# Editing a minibinder against NasT

A tryptophan near the end of the target chain, its broad ring flanked in sequence by isoleucine and proline, is the landmark of this site. The target is the response regulator NasT from Klebsiella pneumoniae, possibly just one domain of it, and the binder is a helical miniprotein of 94 residues.

Target sequence: MEEQLIDDLLDATDALLADDAPGWQAGEEDDCVTPRLDKQLLPLVRQQAYELQQLSSQLASLKDALEERKLIEKAKSLLMTHQGMQEEQAWQTLRKMAMDKNQRMVEIARALLMVKAIWPLTPKE

Starting binder: SSEDEKIIKTLKGLAFLVDVLKDWVEDIKNNGDDSEEEREAAKKLIKFLIEGAKKVIDMIENKPDLSEDERELLREFKKAKKTLEELLEELENA

Predicted complex (target, then binder):
Amino acid sequence: MEEQLIDDLLDATDALLADDAPGWQAGEEDDCVTPRLDKQLLPLVRQQAYELQQLSSQLASLKDALEERKLIEKAKSLLMTHQGMQEEQAWQTLRKMAMDKNQRMVEIARALLMVKAIWPLTPKE
Amino acid sequence: SSEDEKIIKTLKGLAFLVDVLKDWVEDIKNNGDDSEEEREAAKKLIKFLIEGAKKVIDMIENKPDLSEDERELLREFKKAKKTLEELLEELENA
Repeated sequence: MEEQLIDDLLDATDALLADDAPGWQAGEEDDCVTPRLDKQLLPLVRQQAYELQQLSSQLASLKDALEERKLIEKAKSLLMTHQGMQEEQAWQTLRKMAMDKNQRMVEIARALLMVKAIWPLTPKE
Repeated sequence: SSEDEKIIKTLKGLAFLVDVLKDWVEDIKNNGDDSEEEREAAKKLIKFLIEGAKKVIDMIENKPDLSEDERELLREFKKAKKTLEELLEELENA
């Protein structure tokens, strides 16, 4: 669900749940079940929209983490393929470089991939 | 141009890695840590960066007419390569 749709729903239900919400009630002496269902149903819809907003935010964070992990995996593969490092050695190299500069591992990975982009201009053994 | 943009990105990445490697080599030297694997990994990476910098330097130097911007890029790549060579020597002597 798009984040804009969730925001729109929350805005709409907030307006409907306001104490001065327009004309949803049949009057002061309302014996119709419909106005009571509206007041009971709208808080539930609002709660669900809030939970969807939280889930959407969590999904966005997970997508960002996956993209960063992909970059780190590419940098690890570069060290293994072009430097003859074992997987553990490549991982420890990235980690050590990040720790020594107090940088995130993805920043080290980005720098390695930037350098790699031009490095071999010809097919290579 | 698109090729100039790649060279500038490469210099940015190289400069960052040189700064990182300065700290890593200093850490190896100061700790007295005899982790041969750590020192060997740093040497491998430094040699890789030296070779790459040499290839970029050769590519720029082979152009018939260098602009002032291209001459500045050449100076920066040569500076980075020299720093990497000094770091490698420090690790070989440590």

All structures and binding outcomes here come from computer prediction, not from measurement. Each candidate is built on the baseline, the best design so far, and compared with it. Edited residues always belong to the binder.

## Phe16Gln/Leu17Ile/Asp19Gly/Gly52Leu

Q: How does the starting design respond to these four edits?

A: It becomes a poorer predicted binder, with no reliable placement on the target. In the baseline, Phe16 and Leu17 of the first helix cover NasT's Ile108, Ala111 and Leu112, Asp19 meets its Lys101, and Gly52 grazes its Trp119. Polar glutamine may suit that nonpolar patch badly, and glycine can loosen a helix, but no single edit can be blamed.

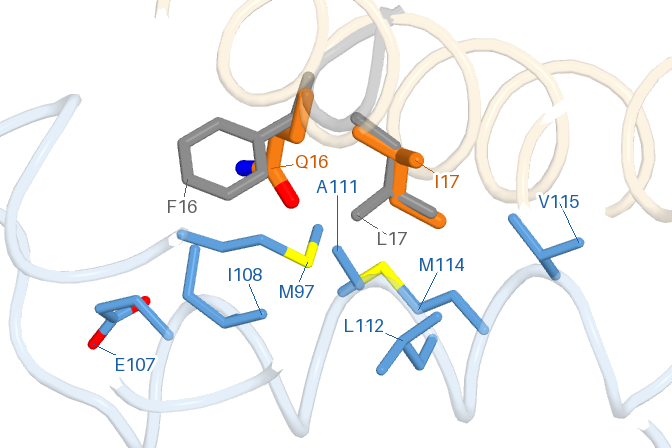
Phe16Gln/Leu17Ile overlaid on the baseline pose near target Ile108, Ala111 and Leu112, with old side chains gray, new ones orange and target residues blue. The close-ups each come from a single predicted structure, whose polar contacts are dashed; only those that persist from model to model count as bonds in the text.

## Val20Tyr

Q: What happens when a small branched side chain becomes an aromatic one?

A: Predicted binding is weaker. Val20 nestles among the target's Met97, Lys101 and Ile108, whereas the tyrosine candidate finds no dependable pose. The space probably fits valine but not a long ring tipped with a hydroxyl.

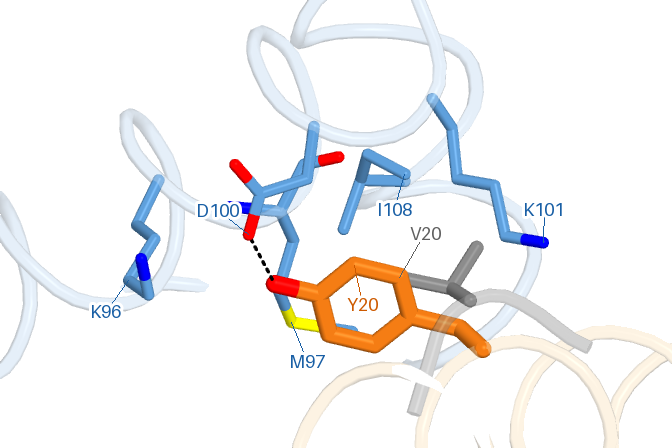
Val20Tyr beside target Met97, Lys101 and Ile108.

## Lys6Leu/Phe48Gln

Q: How does the design fare with one nonpolar and one polar replacement?

A: It ranks worse, and its placement is uncertain. Lys6 only brushes NasT's Ile118, but Phe48, in the second helix, lies against the target's Leu78, Gln83 and Trp119. Losing that ring is the likelier cause, though the edits are not separated.

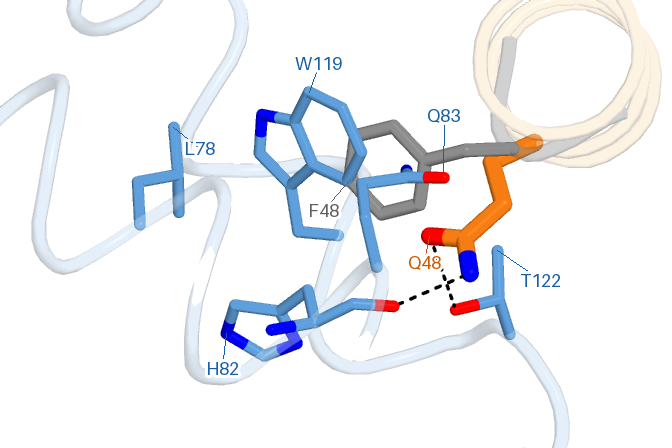
Phe48Gln near target Leu78, Gln83 and Trp119.

## Leu14Gln/Phe16Tyr/Trp24Lys/Ala41His

Q: What follows when all four positions become more polar?

A: The candidate is less likely to bind, by the model, which cannot settle on a pose. Leu14 and Ala41 make only glancing contacts in the baseline, while Trp24 rests on the target's Thr93, Lys96 and Met97. Lysine there would give up a broad ring and bring positive charge near NasT's Lys96, one of several possible causes.

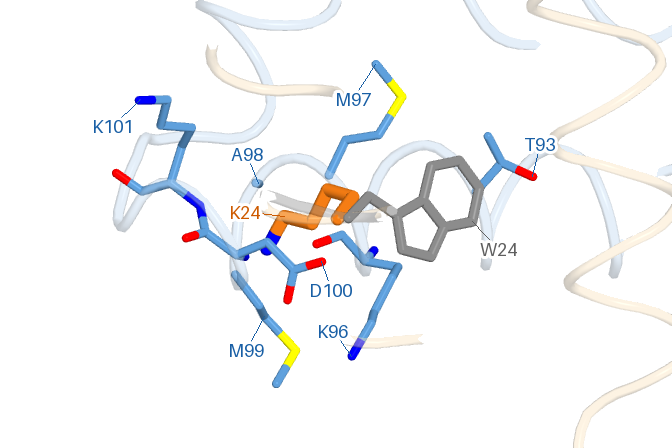
Trp24Lys overlaid on the baseline pose, with target Thr93, Lys96 and Met97.

## Asp23Ala/Leu45Val

Q: What comes of shortening these two side chains?

A: The modelled interaction gets much stronger, and this becomes the baseline. Ala23 gives up aspartate's salt bridge to the target's Lys101 but still touches that residue and now meets its Asp100. Val45 keeps leucine's contact with NasT's Met97. Elsewhere, binder Lys6, Thr10 and Lys44 gain contacts with target Leu121, Val115 and Met85, respectively.

Smaller side chains may let the helices sit closer, and removing an acid near the target's Asp100 may ease repulsion. The credit belongs to the pair.

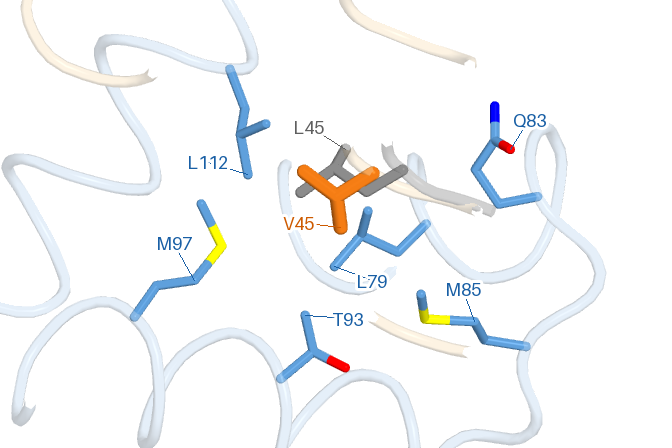
Leu45Val among target Met85, Thr93, Met97 and Leu112.

## Trp24Leu/Lys55Tyr

Q: What if one helix loses an aromatic ring and the other gains one?

A: The result is a far poorer predicted binder, without a trustworthy pose. Leucine is nonpolar but may cover too little of the target's Thr93, Lys96 and Met97. Tyrosine could also crowd NasT's Trp119 and Thr122, where flexible Lys55 lies in the baseline.

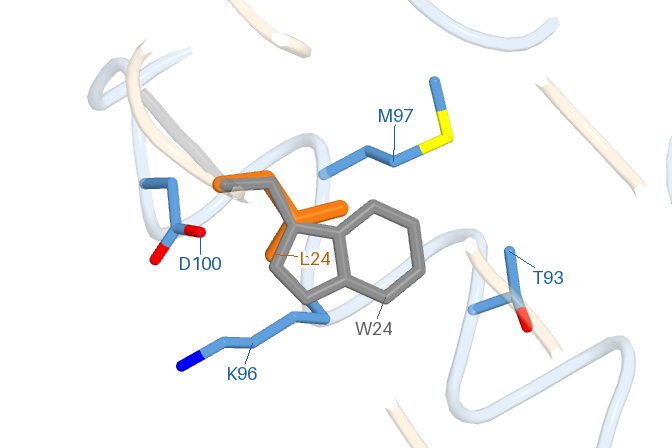
Trp24Leu overlaid on the baseline pose near target Thr93, Lys96 and Met97.

## Asp19Asn/Met59Glu

Q: How does removing one negative charge and adding another turn out?

A: Predicted binding is much weaker, and no convincing complex forms. Binder Met59 lies along the target's Ile118, Leu121, Thr122 and Pro123, a mostly nonpolar stretch that probably disfavors glutamate. Asp19 now only skims NasT's Lys101, but its replacement may also matter.

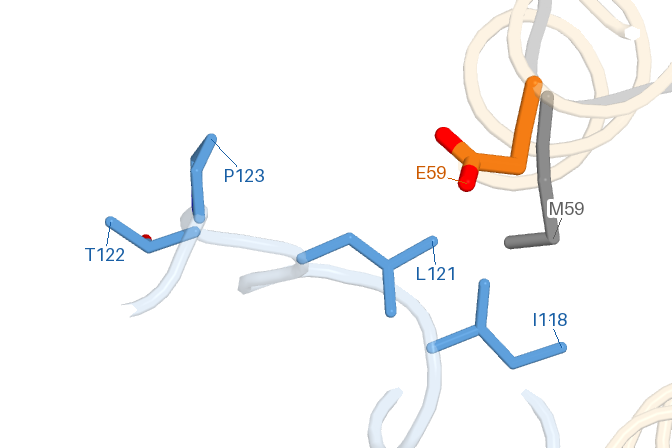
Met59Glu beside target Ile118, Leu121, Thr122 and Pro123.

## Asp19Trp

Q: What does tryptophan do in place of this aspartate?

A: The candidate ranks far worse and cannot be placed with confidence. The faint contact between Asp19 and the target's Lys101 does not explain so large a drop. Attraction between their charges may count even without close packing.

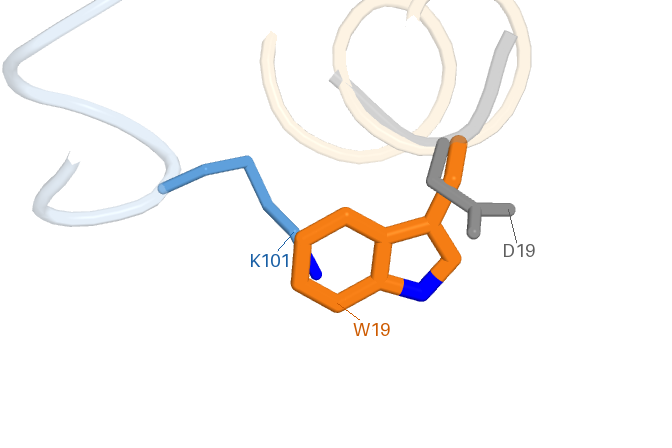
Asp19Trp overlaid on the baseline pose, with target Lys101.

## Lys47Glu

Q: What is the effect of reversing this charge?

A: This is a better predicted binder, and it becomes the baseline. Lys47 has no lasting contact with the target, while Glu47 lightly touches NasT's Gln83. Binder Lys44 also gains a backbone hydrogen bond to that glutamine. Glutamate may steady this part of the helix by offsetting nearby lysines, though the contacts do not establish it.

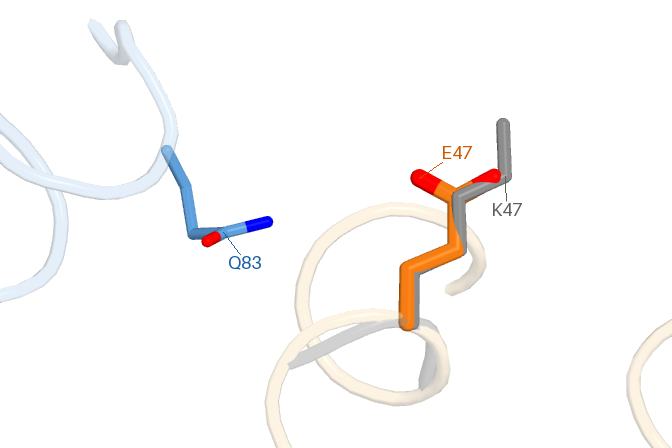
Lys47Glu next to target Gln83.

## Trp24Thr/Lys44His/Phe48Leu/Lys55Met

Q: How do these four edits compare with the new baseline?

A: By the model, binding is far less likely, and the pose is unresolved. Baseline Phe48 sits in a pocket lined by the target's Leu78, His82, Gln83, Leu112, Val115, Lys116 and Trp119, which leucine may underfill. Trp24 loses its ring too, and the edits at Lys44 and Lys55 may disturb contacts with NasT's Gln83 and Trp119, so the cause stays open.

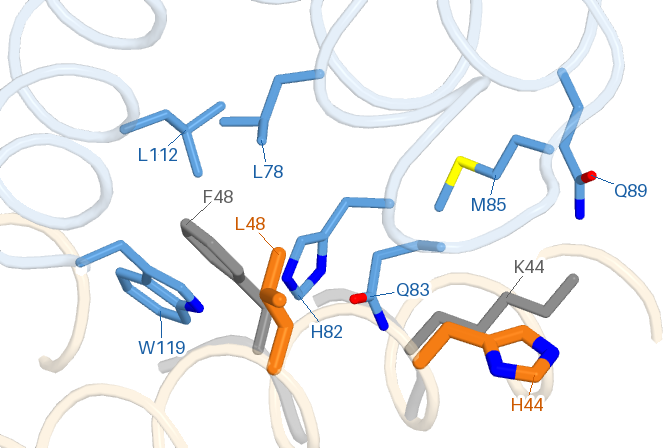
Phe48Leu and Lys44His overlaid on the baseline pose near target Leu78, Gln83, Met85 and Trp119.

## Trp24Thr/Glu40Gln

Q: What happens when Trp24Thr is paired with a change from acid to amide?

A: The modelled interaction gets far weaker, with no stable placement. Glu40 has no regular partner on the target, so suspicion falls on the loss of Trp24's cover over NasT's Thr93, Lys96 and Met97. That fits the lysine and leucine candidates too, although position 24 never changes alone.

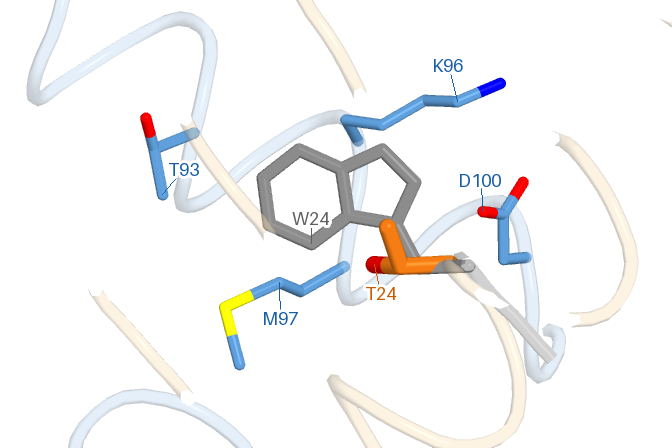
Trp24Thr overlaid on the baseline pose beside target Thr93, Lys96 and Met97.

## Glu37Asp/Met59Ile

Q: What do two conservative edits do?

A: Predicted binding is about the same, so the baseline stays. Asp37 grazes the target's Gln89 just as glutamate does. Ile59 keeps methionine's contact with NasT's Ile118 and adds its Leu121, suggesting that this stretch accepts either nonpolar side chain.

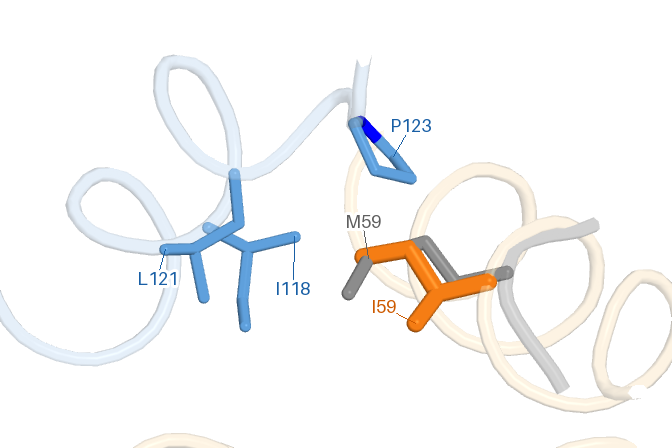
Met59Ile near target Ile118, Leu121 and Pro123.

## Leu17Gln

Q: What if this leucine becomes a polar residue of similar size?

A: The design ranks much worse. Leu17 rests against the target's Ala111 and Leu112, but the edited binder adopts another pose, with Gln17 against NasT's Leu59. Burying an amide at the original patch is probably costly. The earlier isoleucine came with other edits, so whether another nonpolar residue could serve is unknown.

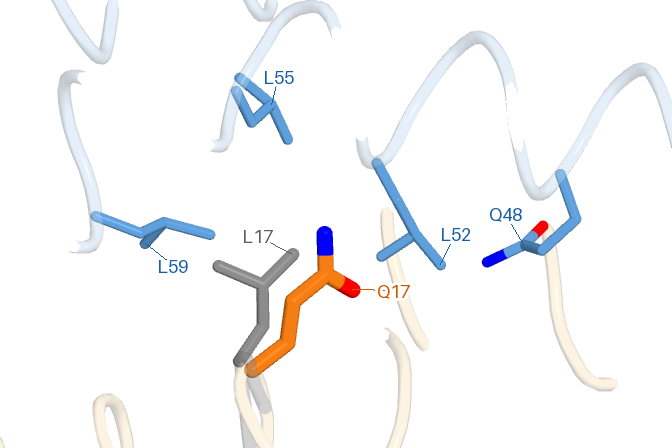
Leu17Gln with the old binder overlaid on the new pose, near target Leu52, Leu55 and Leu59.

## Ile7Val/Thr10Asn/Phe16Tyr/Phe48Lys

Q: How does this set of edits across both helices fare?

A: It gives a much poorer predicted binder whose position is unclear. Lysine would put a charge into Phe48's largely nonpolar pocket, near the target's Lys116. Thr10's hydrogen bond to the backbone of NasT's Met114 is also at risk, and the edits at Ile7 and Phe16 may contribute.

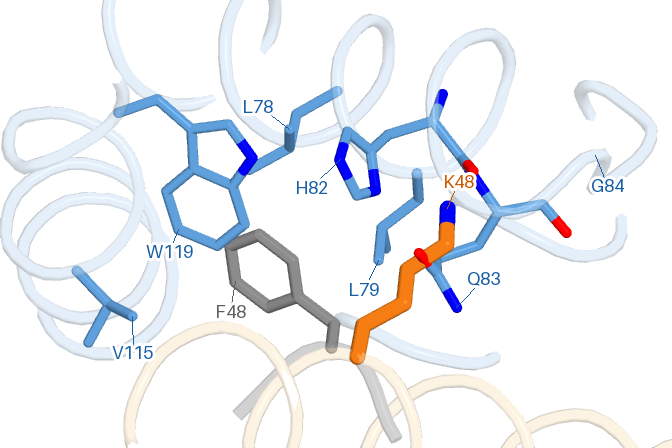
Phe48Lys overlaid on the baseline pose among target Leu78, His82, Val115 and Trp119.

## Phe16Tyr/Phe48Met

Q: What results from replacing just these two phenylalanines?

A: Predicted binding weakens sharply, and no pose is well supported. Phe16 fits against the target's Gln103, Glu107, Ile108 and Ala111, where an added hydroxyl may be hard to accommodate. Methionine at 48 is nonpolar but lacks a flat ring to set beside NasT's His82 and Trp119. Either loss could be responsible.

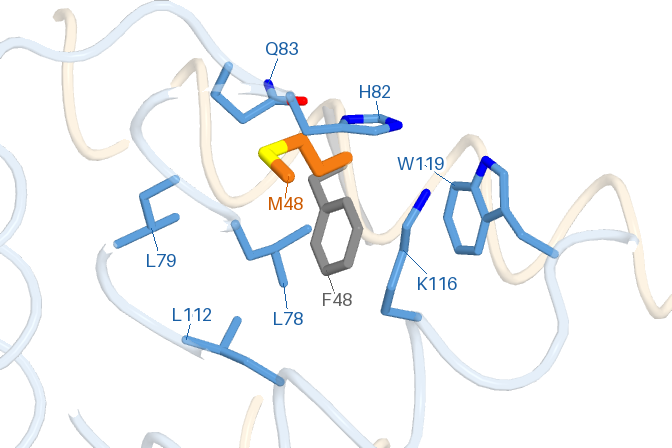
Phe48Met overlaid on the baseline pose near target Leu78, His82, Leu112 and Trp119.

## Gly13Ala/Glu37Asp/Lys44Leu/Met59Ile

Q: What happens when Gly13Ala and Lys44Leu join the two conservative edits?

A: The candidate ranks better, and all four edits carry forward. Ala13 presses on the target's Ala111 and Met114, which glycine only skims, and alanine also favors a helix. Leu44 loses lysine's hydrogen bond to the backbone of NasT's Gln83, but keeps its own backbone bond to that residue and its contact with target Met85.

Asp37 still grazes NasT's Gln89, and Ile59 moves to its Leu121 and Thr122. Binder Lys9 and Glu38 gain contacts with target Met114 and Lys96, respectively. Since Glu37Asp/Met59Ile is neutral by itself, the gain probably involves Ala13, Leu44 or both.

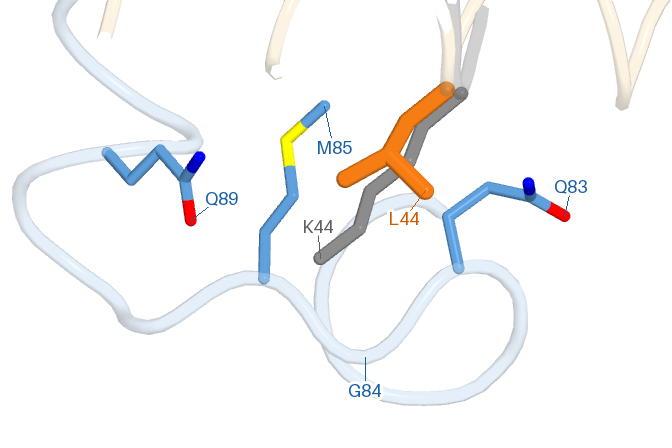
Lys44Leu beside target Gln83, Met85 and Gln89.

## Asp19Leu

Q: How does leucine do in place of this aspartate?

A: The model finds binding much less likely and offers no firm pose. As with tryptophan, the slight contact between Asp19 and the target's Lys101 cannot account for the loss. All four replacements tried remove the negative charge, which hints that it matters.

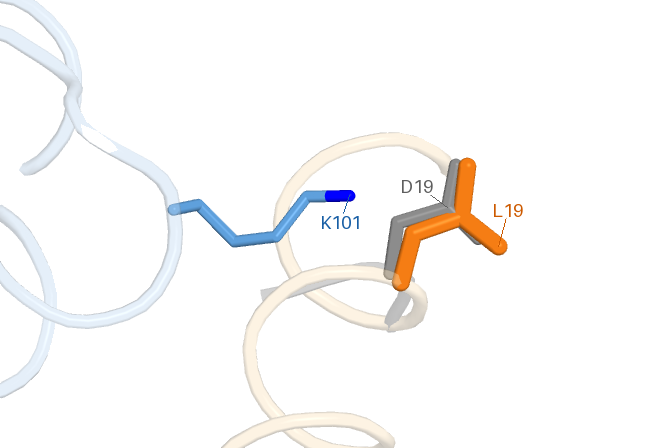
Asp19Leu overlaid on the baseline pose next to target Lys101.

## The resulting design and what NasT favors

The best design carries Gly13Ala/Asp23Ala/Glu37Asp/Lys44Leu/Leu45Val/Lys47Glu/Met59Ile. It is a far better predicted binder than the start, and its interface is modelled with confidence.

Final binder: SSEDEKIIKTLKALAFLVDVLKAWVEDIKNNGDDSEDEREAAKLVIEFLIEGAKKVIDIIENKPDLSEDERELLREFKKAKKTLEELLEELENA

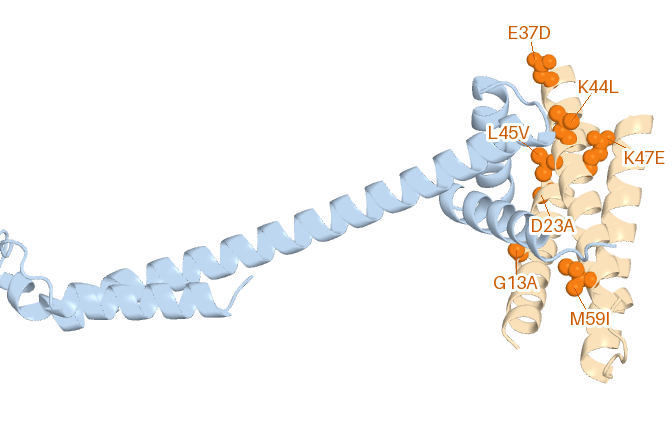
The whole final complex, with the target pale blue, the binder pale orange and side chains that differ from the start as orange spheres.

The predictions favor a nonpolar binder face with closely fitted side chains. Leu17 covers the target's Ala111 and Leu112, and compact Val20 fits between its Met97 and Ile108. Three binder rings appear to anchor the interface: Phe16 by NasT's Ile108, Trp24 over its Lys96 and Met97, and Phe48 in the pocket beside its Trp119. Every candidate replacing one ranks worse, though always with other edits present.

Around this core, the predictions favor small residues at binder positions 13, 23 and 45 and accept leucine at 44, on evidence from combined edits. Position 59 takes methionine or isoleucine. Acids are preferred at 19 and 47, and binder Asp27 and Glu38 form salt bridges with the target's Lys96.

The clearest things to avoid, by the model, are a polar residue at 17, a bulky ring at 20 and a large nonpolar side chain in place of Asp19. Removing the aromatic anchors or putting a charge at 59 also looks unfavorable.